The target was a DUF306 domain-containing protein from Acuticoccus, possibly a single domain of the full protein. Its binding site was a patch of largely hydrophobic strands and the loops around them.

Target sequence: MRALPILALLLIAGCQSTSRDTLEGSWASDDGVFVATFDNGAFNSRLTGTGETVVADGRYQRDATGLALSWTSIVANERRAAACQFVASNKLTCTPSVGQPFSMTRVV

Starting sequence of the 81-residue minibinder: DENFEKFKSMSREEIRRKVREEAEKIAKREGLSEEEAEEVFNIAFNLGIAYKSGTYNFVQDAAKELERKFRLAIKVLRSIN

Predicted structure:
Amino acid sequence: MRALPILALLLIAGCQSTSRDTLEGSWASDDGVFVATFDNGAFNSRLTGTGETVVADGRYQRDATGLALSWTSIVANERRAAACQFVASNKLTCTPSVGQPFSMTRVV
Amino acid sequence: DENFEKFKSMSREEIRRKVREEAEKIAKREGLSEEEAEEVFNIAFNLGIAYKSGTYNFVQDAAKELERKFRLAIKVLRSIN
């Protein structure tokens, strides 16, 4: 009657998946205007409904409290940044170097 | 700048309706295909919502390949009073 421990160990080993980065994937702005996608240090934002109109394309770095975004504004020909913090596992609040704060919610 | 502050008091549906009206007029004047017209509408609508919600500065950088549609979308927004 000791076969259960072996089966349980196999289940534990089979259930060990790679930890998902809570950031990676797509996030919709709460105003519905853009969707940002984060992938392996890169990010890309596109206007909702167009599929082709890129509004930002750059890099991100995780830190202890959130993430830092950086990109070059084509219109301004300047570097831009935003500091974002998780306010929930599925919600980010960002303060850009230029403009108003905005929020994003993870797209499932 | 101040010309777009009026979007803050408009509902999302009111913005959609007015942007659709002006985008259709511009599409006819410019001879846009149905697909091009829908893209101009979508860009203008999203920019109008961005003005309402305060995120315009983040989203104003459009790709160069869509520059003409971006300019038409801005013209749509400027035509709303």

The target's strands supplied residues such as F34, S45, L47, V55, W71 and F102, and its loops supplied D31, V33, T53 and V98, among others. The binder met them mainly with helices 3 and 4. All structures and outcomes described here were computed with a structural model, so they are plausible predictions that no measurement has verified. Each step mutated the working design, meaning the best binder up to that point.

The first step was N57D, in binder helix 4, where the asparagine rested against target V98. This variant was predicted to bind more tightly than the starting sequence and became the working design. The aspartate touched both V98 and G99 of the target. Elsewhere, binder D61 gained a hydrogen bond to the target backbone while binder N42 lost one, so the benefit may have come from a small shift in seating.

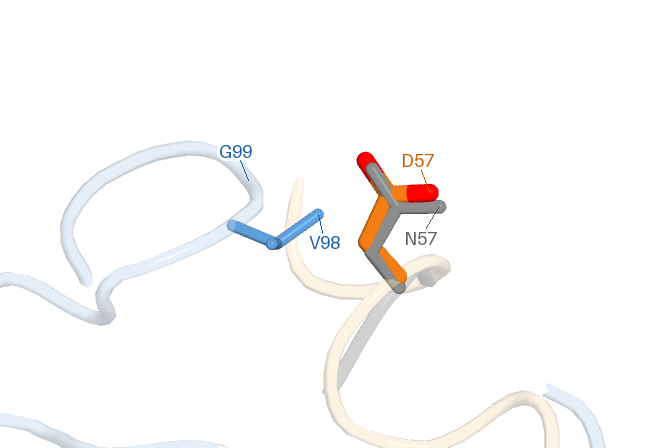
N57D beside target V98 and G99, with the old side chain in gray, the new one in orange and target residues in blue. Throughout, dashed lines are the polar contacts of just the one model drawn; the text counts only contacts that most of the models share.

Next came A50R, in helix 3, where the alanine lay against target V33. The predicted outcome was a large loss of affinity, and alanine stayed. The variant could not be placed on the target with confidence. A long, charged side chain probably had no room where a methyl group had met a hydrophobic surface.

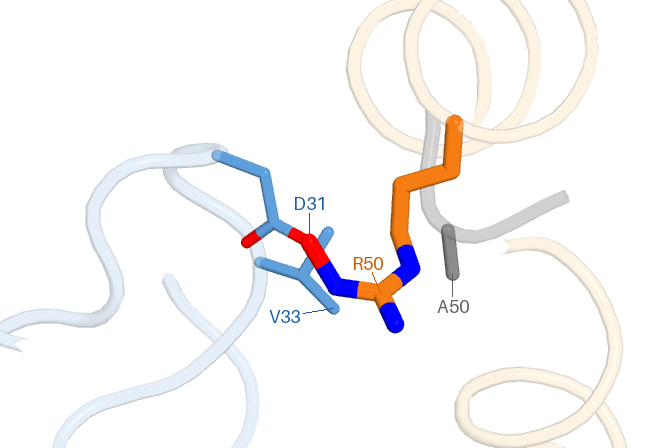
A50R with target D31 and V33.

The third step paired F58Y with A62G in helix 4. The phenylalanine sat among target F34, V55, A56, W71 and F102, and the alanine touched target V55. In this variant, the modelled association was stronger than in the working design, and both mutations were carried forward. The tyrosine kept the aromatic neighbors and added a hydrogen bond to target S45, while the glycine made a backbone-to-backbone hydrogen bond with target V55. A hydroxyl finding a partner and a backbone drawing closer were both plausible benefits, but this step could not separate them.

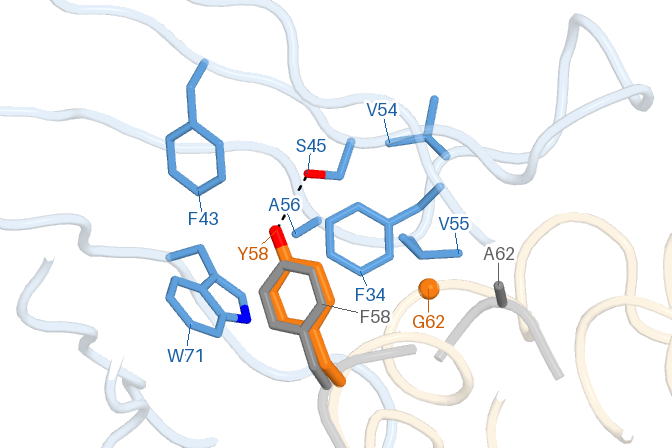
F58Y and A62G with target F34, S45, V55, A56 and W71.

D61L and G62I were then made together. The aspartate had been hydrogen-bonded to target S73, and the glycine to the backbone of target V55. Applied to the working design, the pair was predicted to disfavor binding strongly and was dropped. The leucine still touched target S73 and the isoleucine met target L47, but both hydrogen bonds were gone. Hydrophobic bulk was apparently a poor exchange for them, though either mutation could have been responsible.

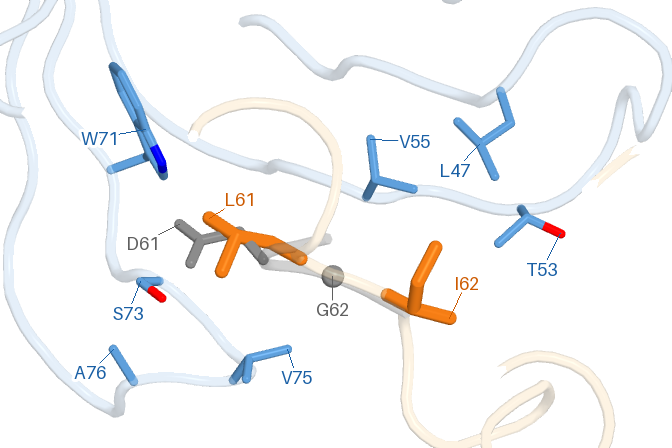
D61L and G62I with target L47, V55, S73 and V75.

Y58V replaced the tyrosine that lay among the target's aromatic rings and bonded to its S45. This variant was predicted to bind less tightly than the working design, so tyrosine remained. The valine touched target F34, P96 and F102 but no longer reached S45, A56 or W71. It was probably too short to fill the pocket.

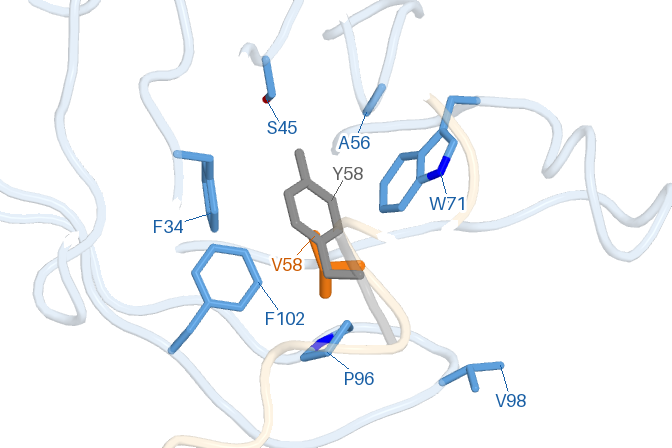
Y58V with target F34, S45, W71, P96 and F102.

The sixth step, L66Y, changed a leucine in the loop after helix 4 that leaned on target T53. The computed result was a large gain of affinity, and the mutation joined the working design. The tyrosine leaned on the same threonine, and binder N46 picked up a contact with target L47. A broad ring might cover this edge of the site better or steady the loop, but the contacts did not explain the size of the gain.

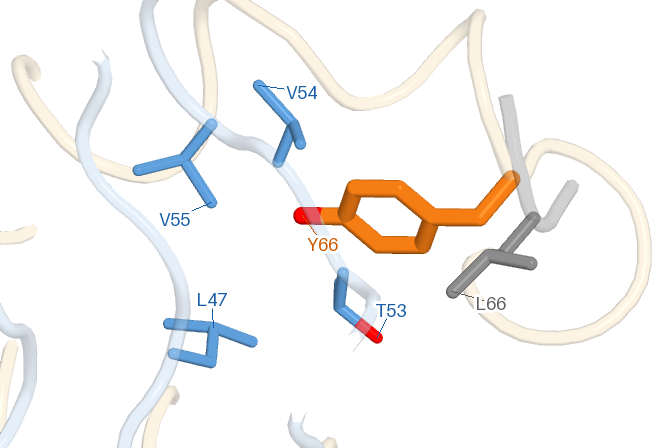
L66Y with target L47, T53, V54 and V55.

G62P and Y66G followed, altering the glycine bonded to target V55 and the tyrosine beside target T53. In this variant, the association was predicted to be far weaker, and neither mutation was kept. No reliable bound arrangement emerged. Proline lacks a backbone NH and can distort a helix, while glycine removes the ring and loosens a loop, so either could have done harm.

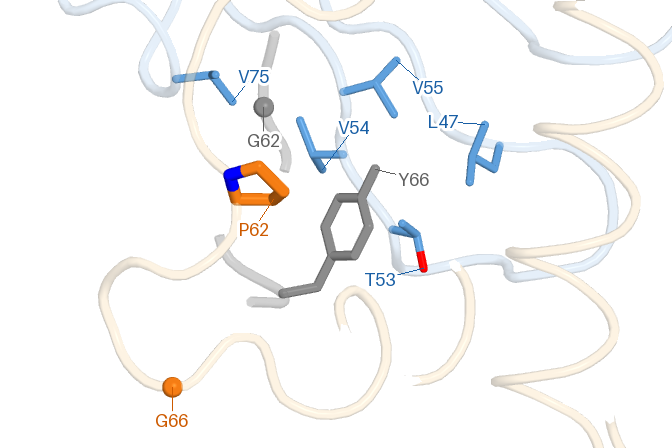
G62P and Y66G, laid onto the earlier design's pose, with target L47, T53, V54, V55 and V75.

The eighth step combined Q60K in helix 4 with I74F in helix 5. The glutamine only grazed target V75, and the binder's I74 had no lasting contact with the target. Together, the mutations were predicted to favor binding, and both entered the working design. Neither new residue engaged the target more than the old one had. However, binder N42 regained a hydrogen bond to the backbone of target G49, and binder I43 and K69 reached target T53, while binder N46 left target L47. The effect seemed indirect and could not be assigned to either mutation.

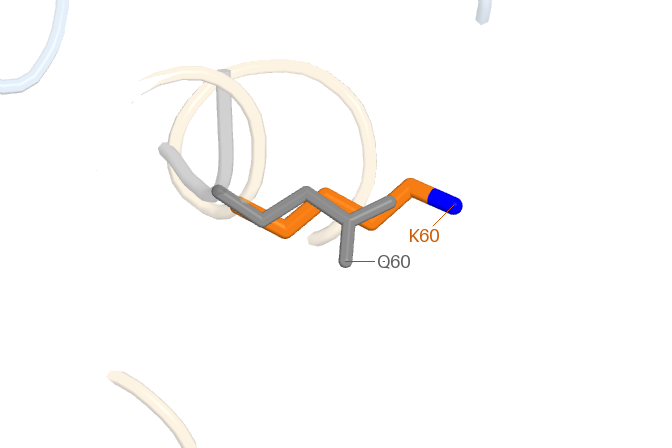
Q60K, with no target residue near enough to be drawn.

V59M changed a helix 4 valine nestled against target F34, L47 and V55. The variant was predicted to bind much less tightly than the working design and was set aside. Methionine kept all those neighbors and added target V33, so lost contacts were not the explanation. Its longer, more flexible chain may have fitted poorly in a space suited to valine.

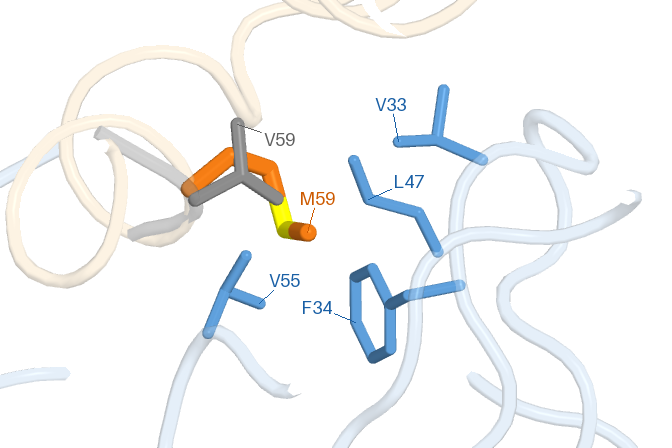
V59M with target V33, F34, L47 and V55.

The tenth step joined N46V in helix 3 with T55K in helix 4. The asparagine touched target V33 and hydrogen-bonded to the backbone of target T48, while the threonine bonded to target D31 and lay against F34 and F102. The prediction was a large loss of affinity, and the working design stood. The valine touched target V33, L47 and T48 without the hydrogen bond. The lysine formed a salt bridge with target D31 but lost F102 and lay against V33 and F34. Burying a charge beside those hydrophobic residues may have been costly, although the lysine was not tested alone.

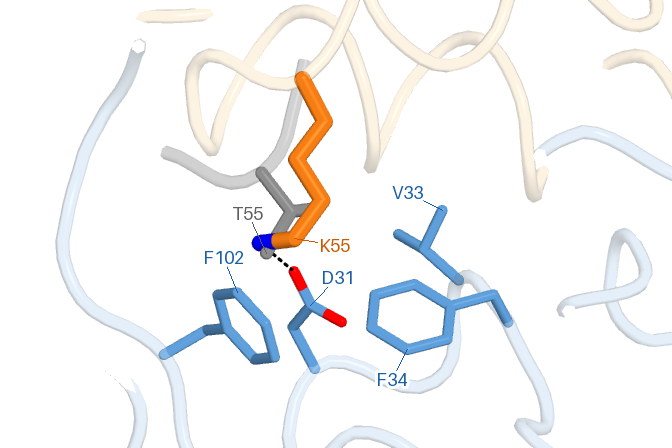
T55K with target D31, V33, F34 and F102.

N46P then replaced the same asparagine, next to target V33 and T48. In this variant, the modelled association was weaker than in the working design, and asparagine was retained. Proline still touched target V33 but made no hydrogen bond to T48, and binder I43 and K69 lost their contacts too. A proline within helix 3 probably disturbed the backbone and shifted its neighbors.

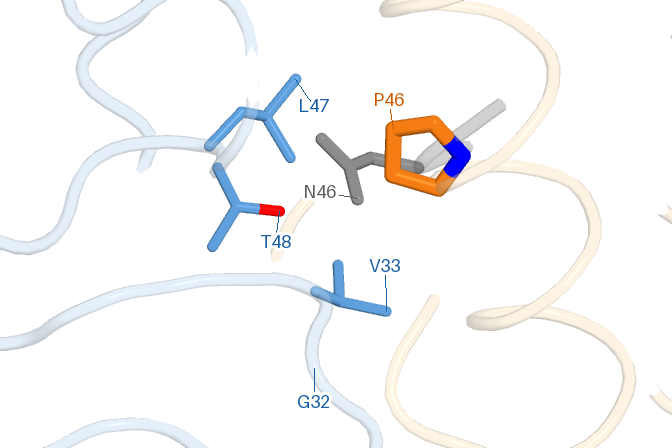
N46P with target G32, V33, L47 and T48.

T55I exchanged the threonine that bonded to target D31 and touched target F34 and F102. Applied to the working design, it was expected to disfavor binding strongly, and it was discarded. Isoleucine made hydrophobic contacts with target V33, F34 and F102, but target D31 lost its hydrogen bonds from both this position and binder S53. Covering an aspartate without supplying polar partners is costly, which suggested that the threonine's hydroxyl mattered.

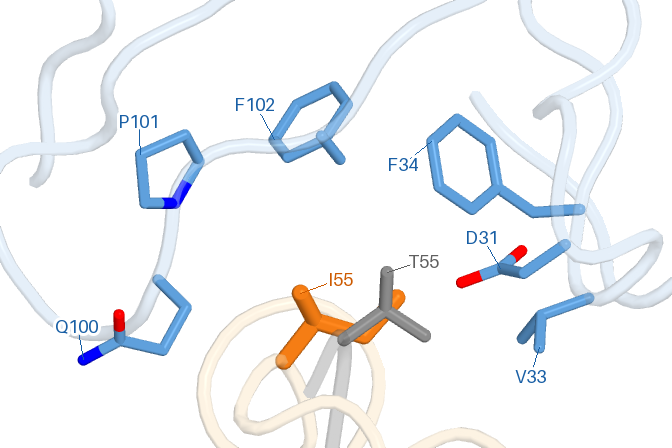
T55I with target D31, V33, F34 and F102.

The thirteenth step made D61W and K69N. By then, binder D61 had a hydrogen bond to target S73, a salt bridge to target R80 and backbone hydrogen bonds with target I74 and V75. Binder K69, in helix 5, bonded to target T53. The predicted outcome was a loss of affinity, and neither mutation was adopted. The tryptophan touched only target V75, and the asparagine made no consistent contact. Losing the aspartate's polar network was a likely cause, though the pairing left this unproven.

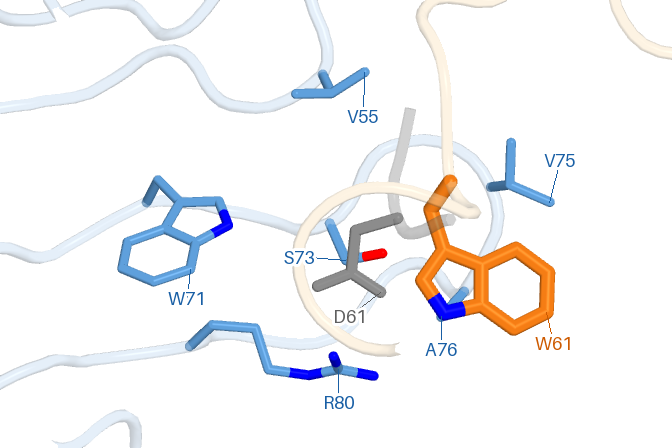
D61W with target W71, S73, V75 and R80.

Y58F and K60I came next, changing the tyrosine bonded to target S45 and the lysine that brushed target V75. The computed association was weaker in this variant, so the working design was unchanged. Phenylalanine stayed among target F34, W71 and F102 but could not hydrogen-bond to S45, and the isoleucine remained at the fringe. This was consistent with a useful tyrosine hydroxyl, but K60I may also have contributed.

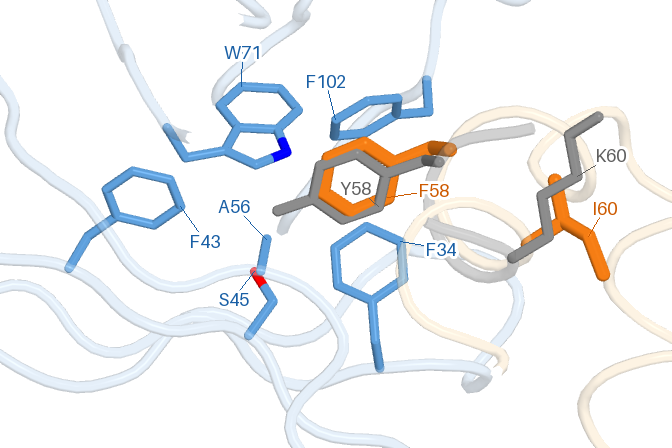
Y58F and K60I with target F34, S45, A56, W71 and F102.

The fifteenth step paired V59L with F70Y. The valine sat against target F34, L47 and V55, and the phenylalanine, in helix 5, against target T53. This variant was predicted to bind far less tightly than the working design and was not kept. Leucine traded target V55 for V33 and V54, the tyrosine only skimmed target L47 and E52, and binder N42 and K69 lost their hydrogen bonds. As with methionine, a larger residue at position 59 may have unseated the binder, although F70Y could have shared the blame.

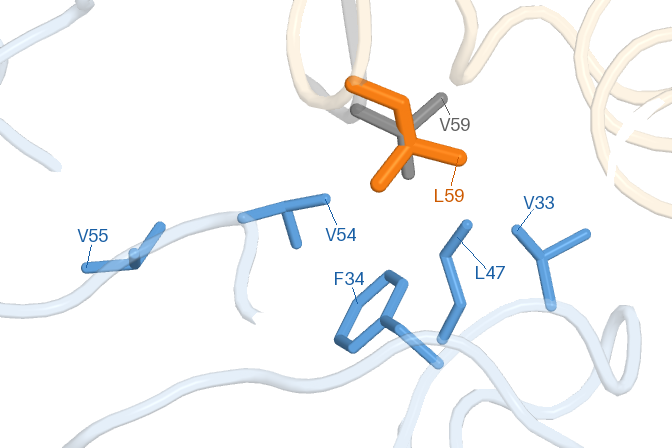
V59L with target V33, F34, L47, V54 and V55.

N46Y was then combined with I80L. The asparagine touched target V33 and bonded to target T48, whereas the isoleucine, near the binder's C terminus, had no regular partner on the target. The pair was predicted to be roughly neutral for binding, and the working design stayed as it was. The tyrosine lay against target V33, L47 and T48, and the leucine remained out of contact. Binder N42 switched its hydrogen bonding from target G49 to T48 and T50, while binder I43 lost its contacts. Gains and losses may have balanced.

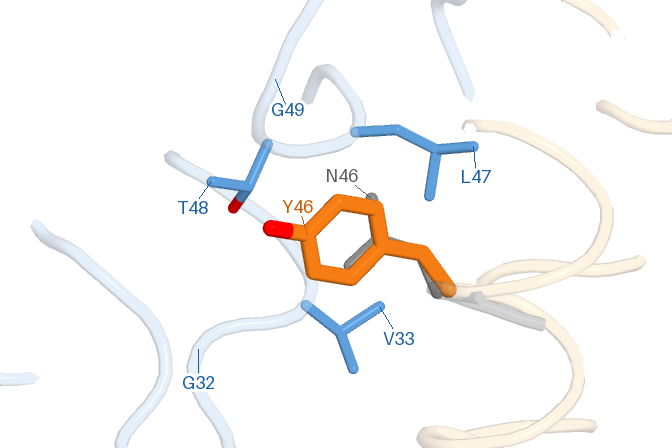
N46Y with target V33, L47, T48 and G49.

N46S and K69G replaced the side chains bonded to target T48 and T53, respectively. This variant was predicted to bind about as tightly as the working design and was not carried forward. The serine touched target L47, and the glycine had no steady partner. Both hydrogen bonds had gone at little apparent cost, suggesting that neither was essential and that proline's trouble at position 46 lay in its backbone.

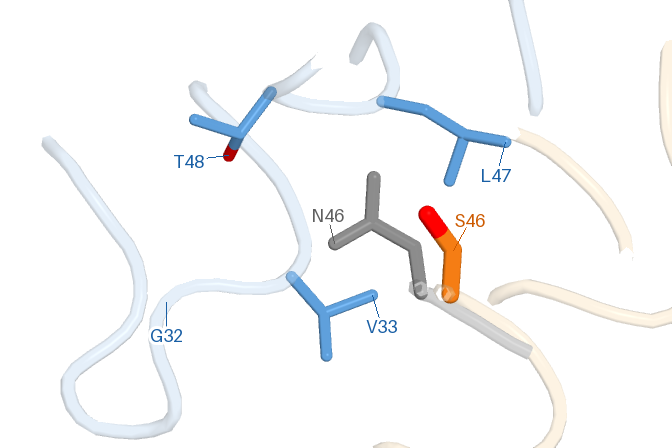
N46S with target G32, V33, L47 and T48.

G62R put a long side chain on the residue whose backbone bonded to target V55. The predicted outcome was a loss of affinity, and glycine stayed. The arginine touched target V55 and I74 and formed a salt bridge with the target's D57. However, the backbone hydrogen bond disappeared, and binder Y58 lost touch with target F102. The new charge pair probably could not repay the loss of a close backbone approach.

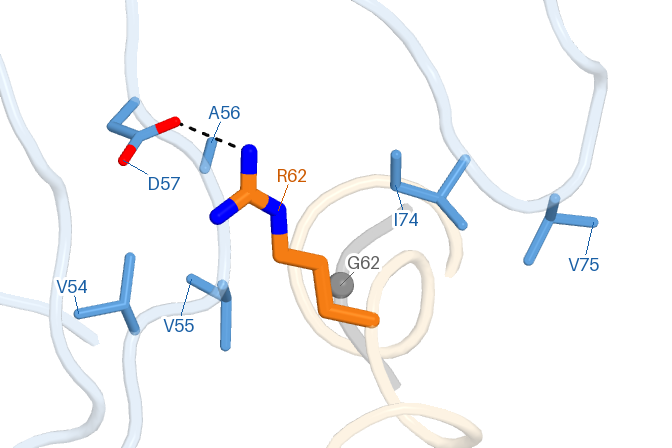
G62R with target V55, D57, I74 and V75.

The best design overall carried N57D, F58Y, Q60K, A62G, L66Y and I74F. It was predicted to bind far more tightly than the starting design, and its interface was modelled with confidence.

Final sequence: DENFEKFKSMSREEIRRKVREEAEKIAKREGLSEEEAEEVFNIAFNLGIAYKSGTYDYVKDGAKEYERKFRLAFKVLRSIN

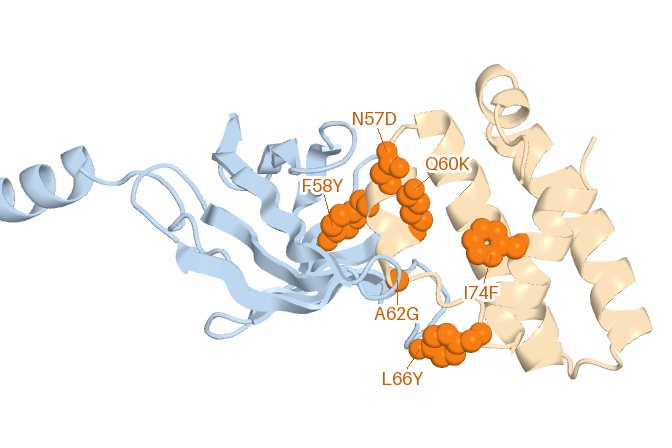
The whole final complex, with the target in pale blue, the binder in pale orange and side chains that differ from the start as orange spheres.

For this target, the predictions favored a binder whose helix 4 fitted closely and carried most of the interface. They favored threonine at binder position 55, hydrogen-bonding to target D31 alongside binder S53, and aspartate at 57. Position 58 called for an aromatic ring among target F34, W71 and F102, probably best a tyrosine reaching target S45. Position 59 suited a compact valine. With less certainty, because paired mutations supplied much of the evidence, they favored aspartate at 61, facing target S73 and R80, and glycine at 62, against the backbone of target V55. Beyond that helix, tyrosine at 66 brought a large predicted gain, and K60 with F74 helped as a pair, while binder positions 46 and 69 appeared more tolerant.

The changes to avoid, on these predictions, were arginine at binder position 50, proline in the contacting helices, a small side chain at 58, extra bulk at 59 or 62, and loss of the hydrogen-bonding side chains at 55 and probably 61. New salt bridges and added hydrophobic contacts did not improve predicted binding when they came at the expense of that close fit.